# A minibinder against a DUF4145 protein, substitution by substitution

The starting design is a 72-residue helical minibinder that lies against helices and a short stretch of strand on its target, a DUF4145 domain-containing protein from an unclassified Mesorhizobium.

Target sequence: MTRYDAVETAVIMSAAGLETLAGHVLGSTGGWTPNLIRNVTLAEQIRACARLLGIKGDPADQSALLAKRLRPKKGQPQGRDGFSLITEFRNGVTHPGPFNYDLDIFDAWNASQWLLEMQLLVLMNYRGRYQDRRLNRRSYAGNLSTMPVGA

Starting design: SRRRLALSLARSVKVLRRALFSAFRRAFRAELEEGEEGEDGEKRQRAFERLARRAGEGDLSAIEELRRAFSE

Structure prediction before any mutation:
């Protein structure tokens, strides 16, 4: 079992958690029908869920590796963001193909897990500070962040 | 309420329960670093981690206790 097998599983699990949570929040709080939820992509579901919860920022924030992936490139859709990347990585780890994630899969996992953790804390009405998991890989000092929600 | 939704999902969906445990651990650690140092802060951190571990394993009383701790 390689390190990549464990983190590939973790990415899949975080994405599954995000999809499950978004479905319930969009349905019960957002009034989305099951048919509407089924007809949008994972990226669209989790982006809509984050917006409904008032979460600011982008899952790809704090990662130079993910920012590099988001640079505009010929032949790619415009307006890609960290929510798009979560979907791209989930798909890339589950299907054979040219998607190479060796350099940035840990950053992708942290982005996915960060979003899931933030959505859960917001649902619990937590408004304090927290250790941002995306920063732990790049800092030797304490990394206290304010919850990414508006006033 | 949104809290009721989160608690209901944590009771029934393992991946969400584990994520909630991780989220609380990171939130509670930051609260301790903000205001407390030394033996008392470490005791509170260890007590919180034991509670969060029970909640991550599906202990419903632990989940409710965490809810109360963050509702105040």
């Amino acid at each position: 079992m390689t390190r990549y097998d464990a983190v590939e599983t973790a990415v899949i699990m975080s994405a599954a958690g995000l999809e499950t949570l978004a479905g319930h929040v969009l349905g019960s709080t957002g009034g989305w029908t099951p048919n509407l939820i089924r007809n949008v992509t994972l990226a669209e579901q989790i982006r809509a869920c984050a917006r409904l919860l008032g979460i600011k920022g982008d899952p790809a924030d704090q990662s130079a590796l993910l920012a590099k992936r988001l640079r505009p490139k010929k032949g790619q859709p415009q307006g890609r963001d960290g929510f798009s990347l979560i979907t791209e990585f989930r798909n890339g780890v589950t299907h054979p193909g040219p998607f190479n994630y060796d350099l940035d899969i840990f950053d992708a996992w942290n982005a996915s897990q960060w979003l899931l953790e933030m959505q859960l804390l917001v649902l619990m009405n937590y408004r304090g500070r927290y250790q941002d998991r995306r920063l732990n890989r790049r800092s030797y000092a304490g990394n206290l962040s304010t919850m990414p929600v508006g006033a | 309420s949104r809290r009721r939704l989160a608690l209901s999902l944590a009771r029934s969906v393992k991946v969400l329960r584990r994520a909630l445990f991780s989220a609380f651990r990171r939130a509670f650690r930051a609260e301790l670093e903000e205001g407390e140092e030394g033996e008392d802060g470490e005791k509170r951190q260890r007590a919180f981690e034991r509670l969060a571990r029970r909640a991550g394993e599906g202990d419903l009383s632990a989940i409710e206790e965490l809810r109360r701790a963050f509702s105040e």

All structures and binding outcomes here come from computation, not measurement.

The binder's first helix rests on target His24, Val25, Leu123 and Met124. Its second helix runs from target Met13 and Gly17, across Leu116, Leu120 and Leu121, to Tyr126 and the strand from Arg129 to Gln131. Its fourth helix touches target Met124 and Tyr126. Each step makes substitutions in the working design, the best binder so far.

## The second helix and its neighbours

Q: Could changing valine 13 to phenylalanine and phenylalanine 21 to isoleucine cost the binder some of its grip?

A: No, the predicted grip tightens greatly, and both substitutions enter the working design. In the loop before the second helix, Val13 only grazes target Thr20, whereas Phe13 lies against Thr20 and His24. The larger ring plausibly covers surface that valine cannot reach. Position 21 has no lasting target contact either way, though it may contribute indirectly.

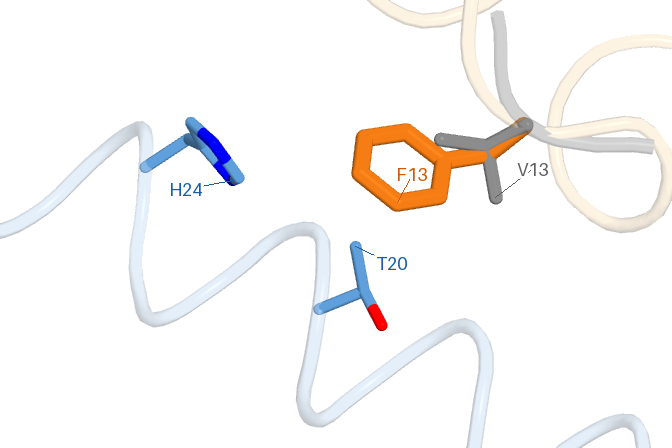
Valine 13 to phenylalanine, with the old side chain gray, the new one orange, and target Thr20 and His24 blue. In every panel, a dashed line is a polar contact in that particular model; the text goes by what most predictions agree on, which may be fewer bonds.

Q: Does changing leucine 20 to isoleucine and alanine 23 to arginine impair binding?

A: Yes, predicted binding is severely impaired, and the pair is dropped. Binder Leu20 normally rests on target Leu120, and Ala23 on Glu117 and Leu121. The variant cannot be placed reliably, so its contacts are unknown. A long, charged arginine may simply not fit where alanine sits.

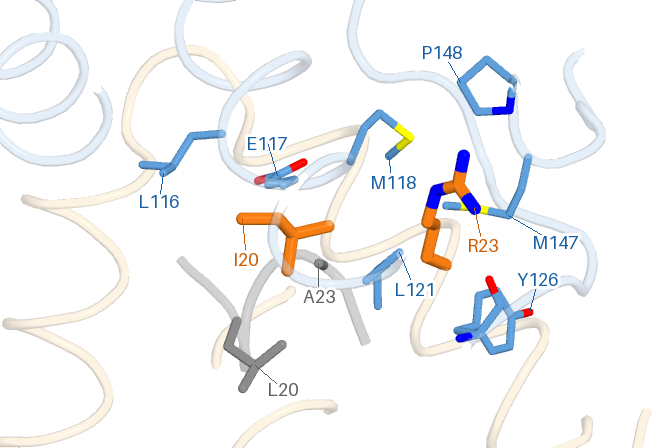
Leucine 20 to isoleucine and alanine 23 to arginine, overlaid on the earlier pose near target Leu116, Glu117 and Leu121.

Q: Does changing arginine 26 to isoleucine and glutamate 34 to serine improve complementarity at the interface?

A: No, modelled binding worsens sharply, and neither is kept. Binder Ile26 retains the backbone hydrogen bond with target Gln131, removes a positive charge near Arg133, and meets Glu117, Leu121 and Tyr130. However, Ser34 gives up glutamate's contact with target Leu144, and binder Ala6 leaves target Met124. Relieving an apparent repulsion does not ensure a better design.

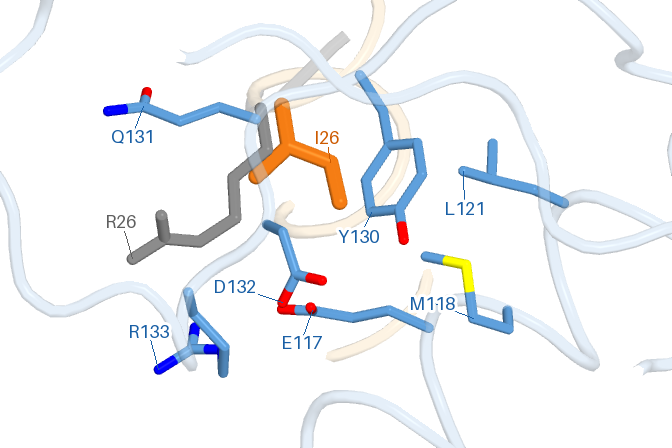
Arginine 26 to isoleucine, beside target Glu117, Leu121, Tyr130, Gln131 and Arg133.

Q: I only have budget for variants that improve binding. Does glutamate 31 to glutamine with alanine 69 to isoleucine qualify?

A: It qualifies; predicted binding goes up, and both are carried forward. Neither original residue holds a target contact. Binder Gln31 now just brushes target Tyr126, while Ile69 stays off the interface, so the contacts do not explain the gain.

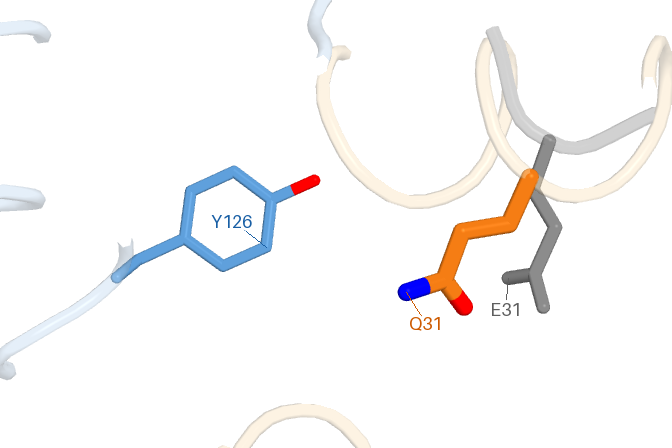
Glutamate 31 to glutamine, near target Tyr126.

Q: Could valine 15 to alanine with phenylalanine 28 to histidine loosen the binder's hold?

A: Yes, the modelled hold loosens, and the working design stands. Binder Val15 sits against target Met13 and Gly17, but Ala15 hardly reaches Met13. Position 28 makes no regular target contact in either form. Lost hydrophobic packing is a likely cause, although this step does not isolate it.

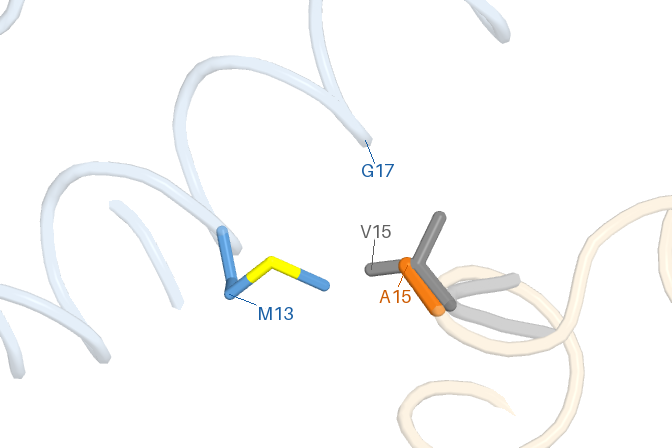
Valine 15 to alanine, beside target Met13 and Gly17.

Q: Does serine 12 to alanine with valine 15 to alanine impair binding?

A: Yes, computed binding suffers badly, and both are discarded. Binder Ala15 leaves target Met13 and Gly17 and only skims Thr20, while position 12 gains a contact with target His24. Binder Arg2 and Arg3 lose their hold on target Leu123 and Met124, suggesting that the first helix settles differently.

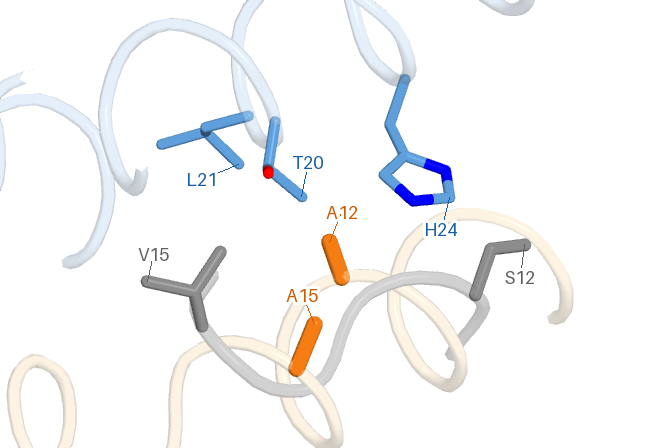
Serine 12 to alanine and valine 15 to alanine near target Thr20, Leu21 and His24, with the old binder overlaid on the new pose.

## Around target Tyr126

Q: Does leucine 9 to valine with alanine 27 to isoleucine make the surfaces fit better?

A: No, predicted binding is much worse, so neither stays. Binder position 9 still touches target His24, and Ile27 reaches target Leu121 as well as Tyr126. But binder Phe24 loses target Met124, and Arg26 loses a salt bridge to target Glu117 and a hydrogen bond to the Gln131 backbone. The extra bulk may prop the helix away.

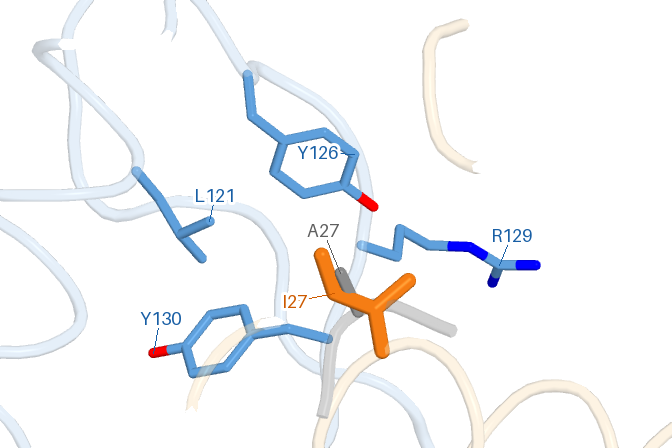
Alanine 27 to isoleucine, among target Leu121, Tyr126, Arg129 and Tyr130.

Q: If I can pay only for improved binding, does valine 15 to alanine with alanine 27 to leucine qualify?

A: It doesn't; expected binding falls steeply, and the pair is set aside. Binder Leu27 adds target Leu121 and Tyr130 to its Tyr126 contact, while Ala15 keeps only glancing contacts. Binder Phe24 again loses target Met124, and Arg26 loses its salt bridge to target Glu117 and backbone pairing with Gln131. New packing seems to come at the neighbours' expense.

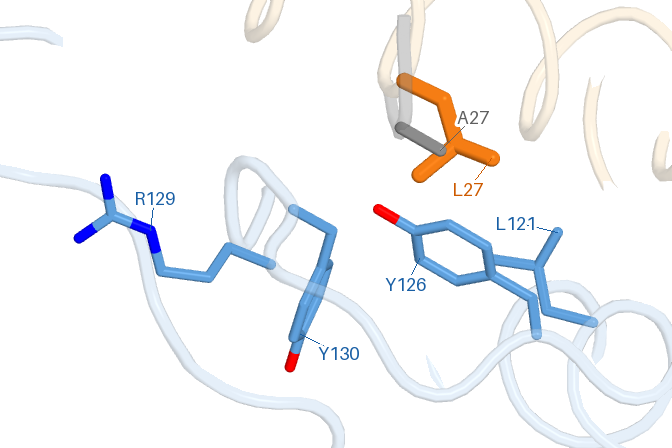
Alanine 27 to leucine, among target Leu121, Tyr126, Arg129 and Tyr130.

Q: Could leucine 9 to threonine with alanine 27 to methionine cost some grip?

A: Yes, the predicted grip loosens greatly, and the working design is unchanged. The original residues touch target His24 and Tyr126 respectively, but the variant has no dependable placement. Threonine offers less hydrophobic surface than leucine, and methionine may crowd position 27 despite its flexibility.

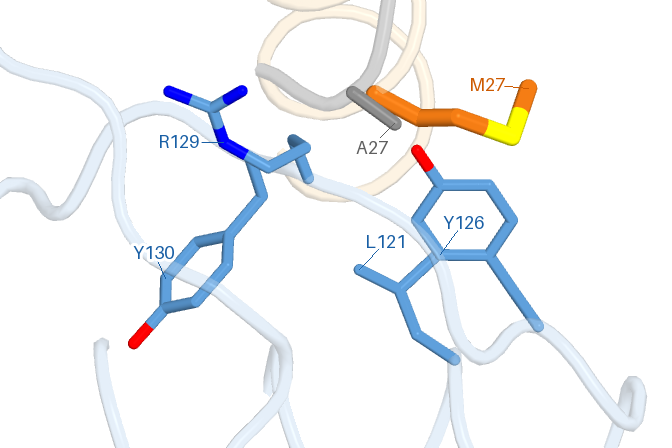
Alanine 27 to methionine, with target Leu121, Tyr126, Arg129 and Tyr130.

## The first helix and the interface edges

Q: Does changing arginine 3 to leucine, phenylalanine 24 to tyrosine and glutamate 33 to leucine impair binding?

A: No, it improves predicted binding, and all three join the working design. Each keeps its packing partners: Leu3 on target Met124, Tyr24 on Leu121 and Met124, and Leu33 on Leu144. Position 3 loses its backbone hydrogen bond with target Leu123, but binder Arg2 gains a hydrogen bond to the target Leu52 backbone. Binder Leu20 and Arg29 also reach target Met124 and Gln131 respectively. Leucines may suit these hydrophobic partners better than charged residues do, though no single substitution can take the credit.

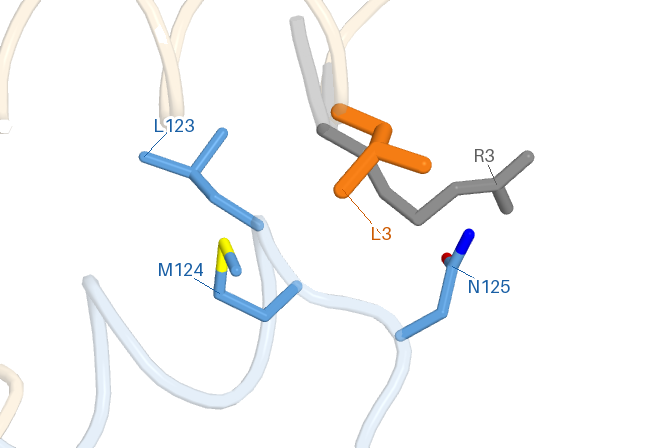
Arginine 3 to leucine, beside target Leu123, Met124 and Asn125.

Q: Does serine 12 to alanine with leucine 33 to glutamate improve complementarity?

A: No, computed binding is about the same, so Ser12 and Leu33 remain. Binder position 12 stays off the target, Glu33 lets go of target Leu144, and other contacts come and go. Unless their effects cancel, neither substitution appears to matter much here.

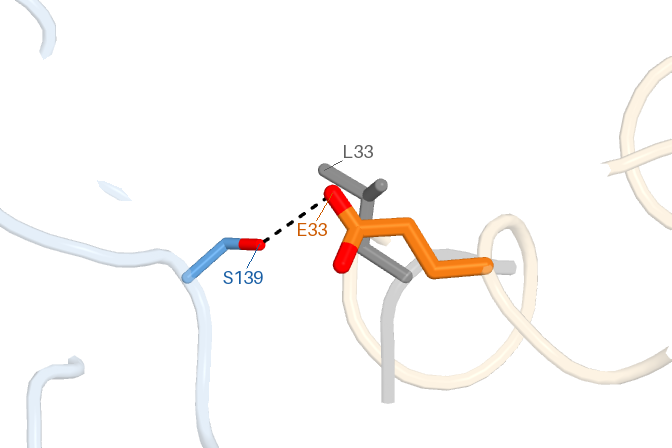
Leucine 33 to glutamate near target Ser139, with the old binder overlaid on the new pose.

Q: On a budget reserved for better binders, does serine 12 to alanine with glutamate 64 to arginine qualify?

A: It doesn't; predicted binding drops sharply, and neither is kept. Neither position holds a target contact before or after, so direct contacts offer no explanation. Elsewhere, binder Arg2, Ala6 and Phe13 lose target Leu52, Met124 and His24 respectively. Since Ala12 seems tolerated in the previous step, an indirect effect of reversing the charge at position 64 is the likelier cause.

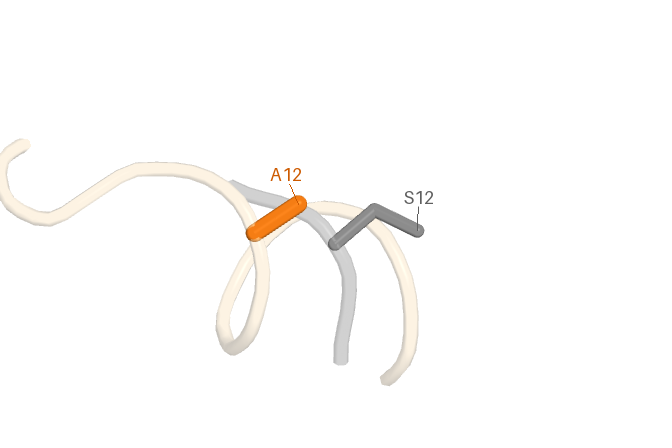
Serine 12 to alanine, with no target residue close enough to draw.

## From target Met13 to the strand

Q: Could valine 15 to alanine, alanine 55 to leucine and glutamate 57 to arginine weaken the grip?

A: Yes, the modelled grip is far weaker, and all three are dropped. Binder Ala15 keeps target Met13 but loses Gly17, while positions 55 and 57, in the third helix, remain off the interface. The binder shifts, detaching its Arg2 and Leu3 from target Leu52, Leu123 and Met124. Reduced packing at position 15 or altered packing within the binder could be responsible.

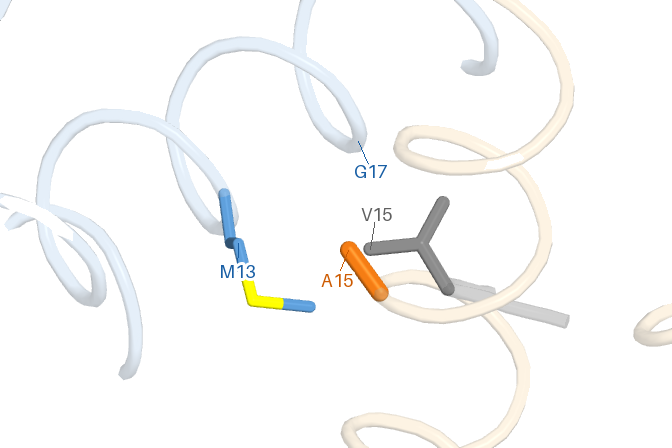
Valine 15 to alanine, facing target Met13 and Gly17.

Q: Do leucine 16 to methionine, alanine 19 to arginine and glutamate 34 to aspartate impair binding?

A: Yes, predicted binding is heavily impaired, and the working design stands. There, binder Leu16 meets target Gly17, Ala19 meets Leu116, and Glu34 forms a salt bridge with Arg129. No trustworthy arrangement emerges for the variant. Arginine in a close hydrophobic contact is a plausible culprit, and the shorter aspartate may also struggle to reach its partner.

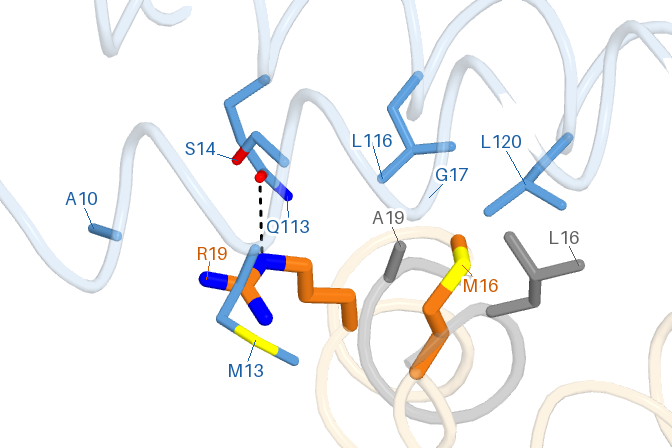
Leucine 16 to methionine and alanine 19 to arginine, near target Met13, Gly17, Leu116 and Leu120.

Q: Do leucine 7 to isoleucine, alanine 27 to leucine and leucine 33 to arginine improve the fit?

A: No, computed binding worsens greatly, and none is retained. Binder Ile7 loses target Met124, and Arg33 loses target Leu144. Leu27 reaches target Leu121 alongside Tyr126, but binder Tyr24 loses Leu121, again consistent with crowding.

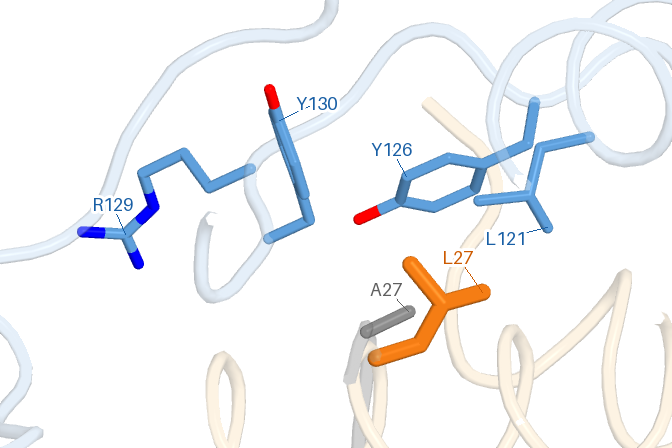
Alanine 27 to leucine, beside target Leu121, Tyr126, Arg129 and Tyr130.

Q: I can fund only gains in binding. Do arginine 29 to lysine, alanine 30 to leucine and glutamate 34 to proline qualify?

A: They don't; predicted binding goes down steeply, and they are discarded. Binder Lys29 loses target Gln131, while Leu30 keeps target Tyr130 but trades Arg129 for Leu144, which binder Leu33 no longer touches. Pro34 gives up both target Leu144 and the Arg129 salt bridge. Lacking a backbone amide hydrogen, proline may also disturb the helix.

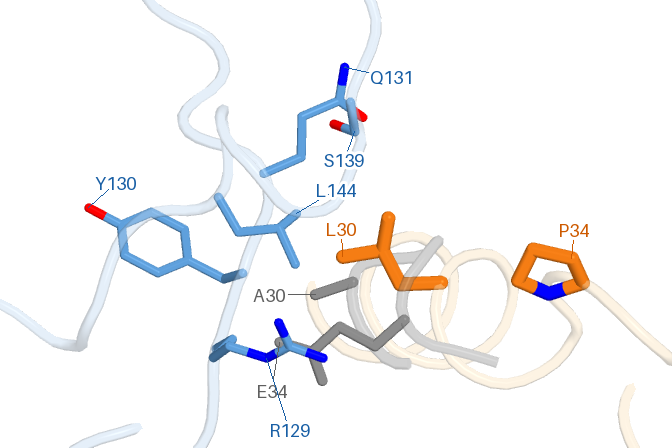
Alanine 30 to leucine and glutamate 34 to proline, near target Arg129, Tyr130, Gln131 and Leu144.

## The whole interface

The best design carries Leu3, Phe13, Ile21, Tyr24, Gln31, Leu33 and Ile69. Its interface is modelled with confidence, and it is predicted to bind far better than the start.

Final design: SRLRLALSLARSFKVLRRALISAYRRAFRAQLLEGEEGEDGEKRQRAFERLARRAGEGDLSAIEELRRIFSE

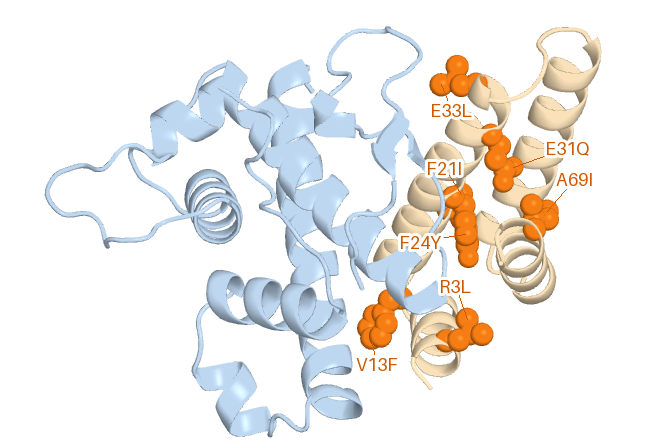
The final complex, with the target pale blue, the binder pale orange and side chains that differ from the start as orange spheres.

The predictions favor hydrophobic cover over the target's helices. Binder Leu3, Ala6, Leu7, Leu20 and an aromatic residue at position 24 gather around target Met124. An aromatic ring at binder position 13 covers target Thr20 and His24, and Val15 spans target Met13 and Gly17.

Along the second helix, they favor small side chains at binder positions 19, 23, 27 and 30. These appear to let the helix lie close, with binder Arg26 hydrogen-bonded to target Gln131 and binder Glu34 paired with target Arg129.

They disfavor enlarging those alanines, trimming Val15 to alanine, replacing Glu34, and assuming that positions off the interface are free to change. Because the substitutions come in groups, these are inferences, best supported at binder positions 15 and 27, where predicted binding falls with every combination tried.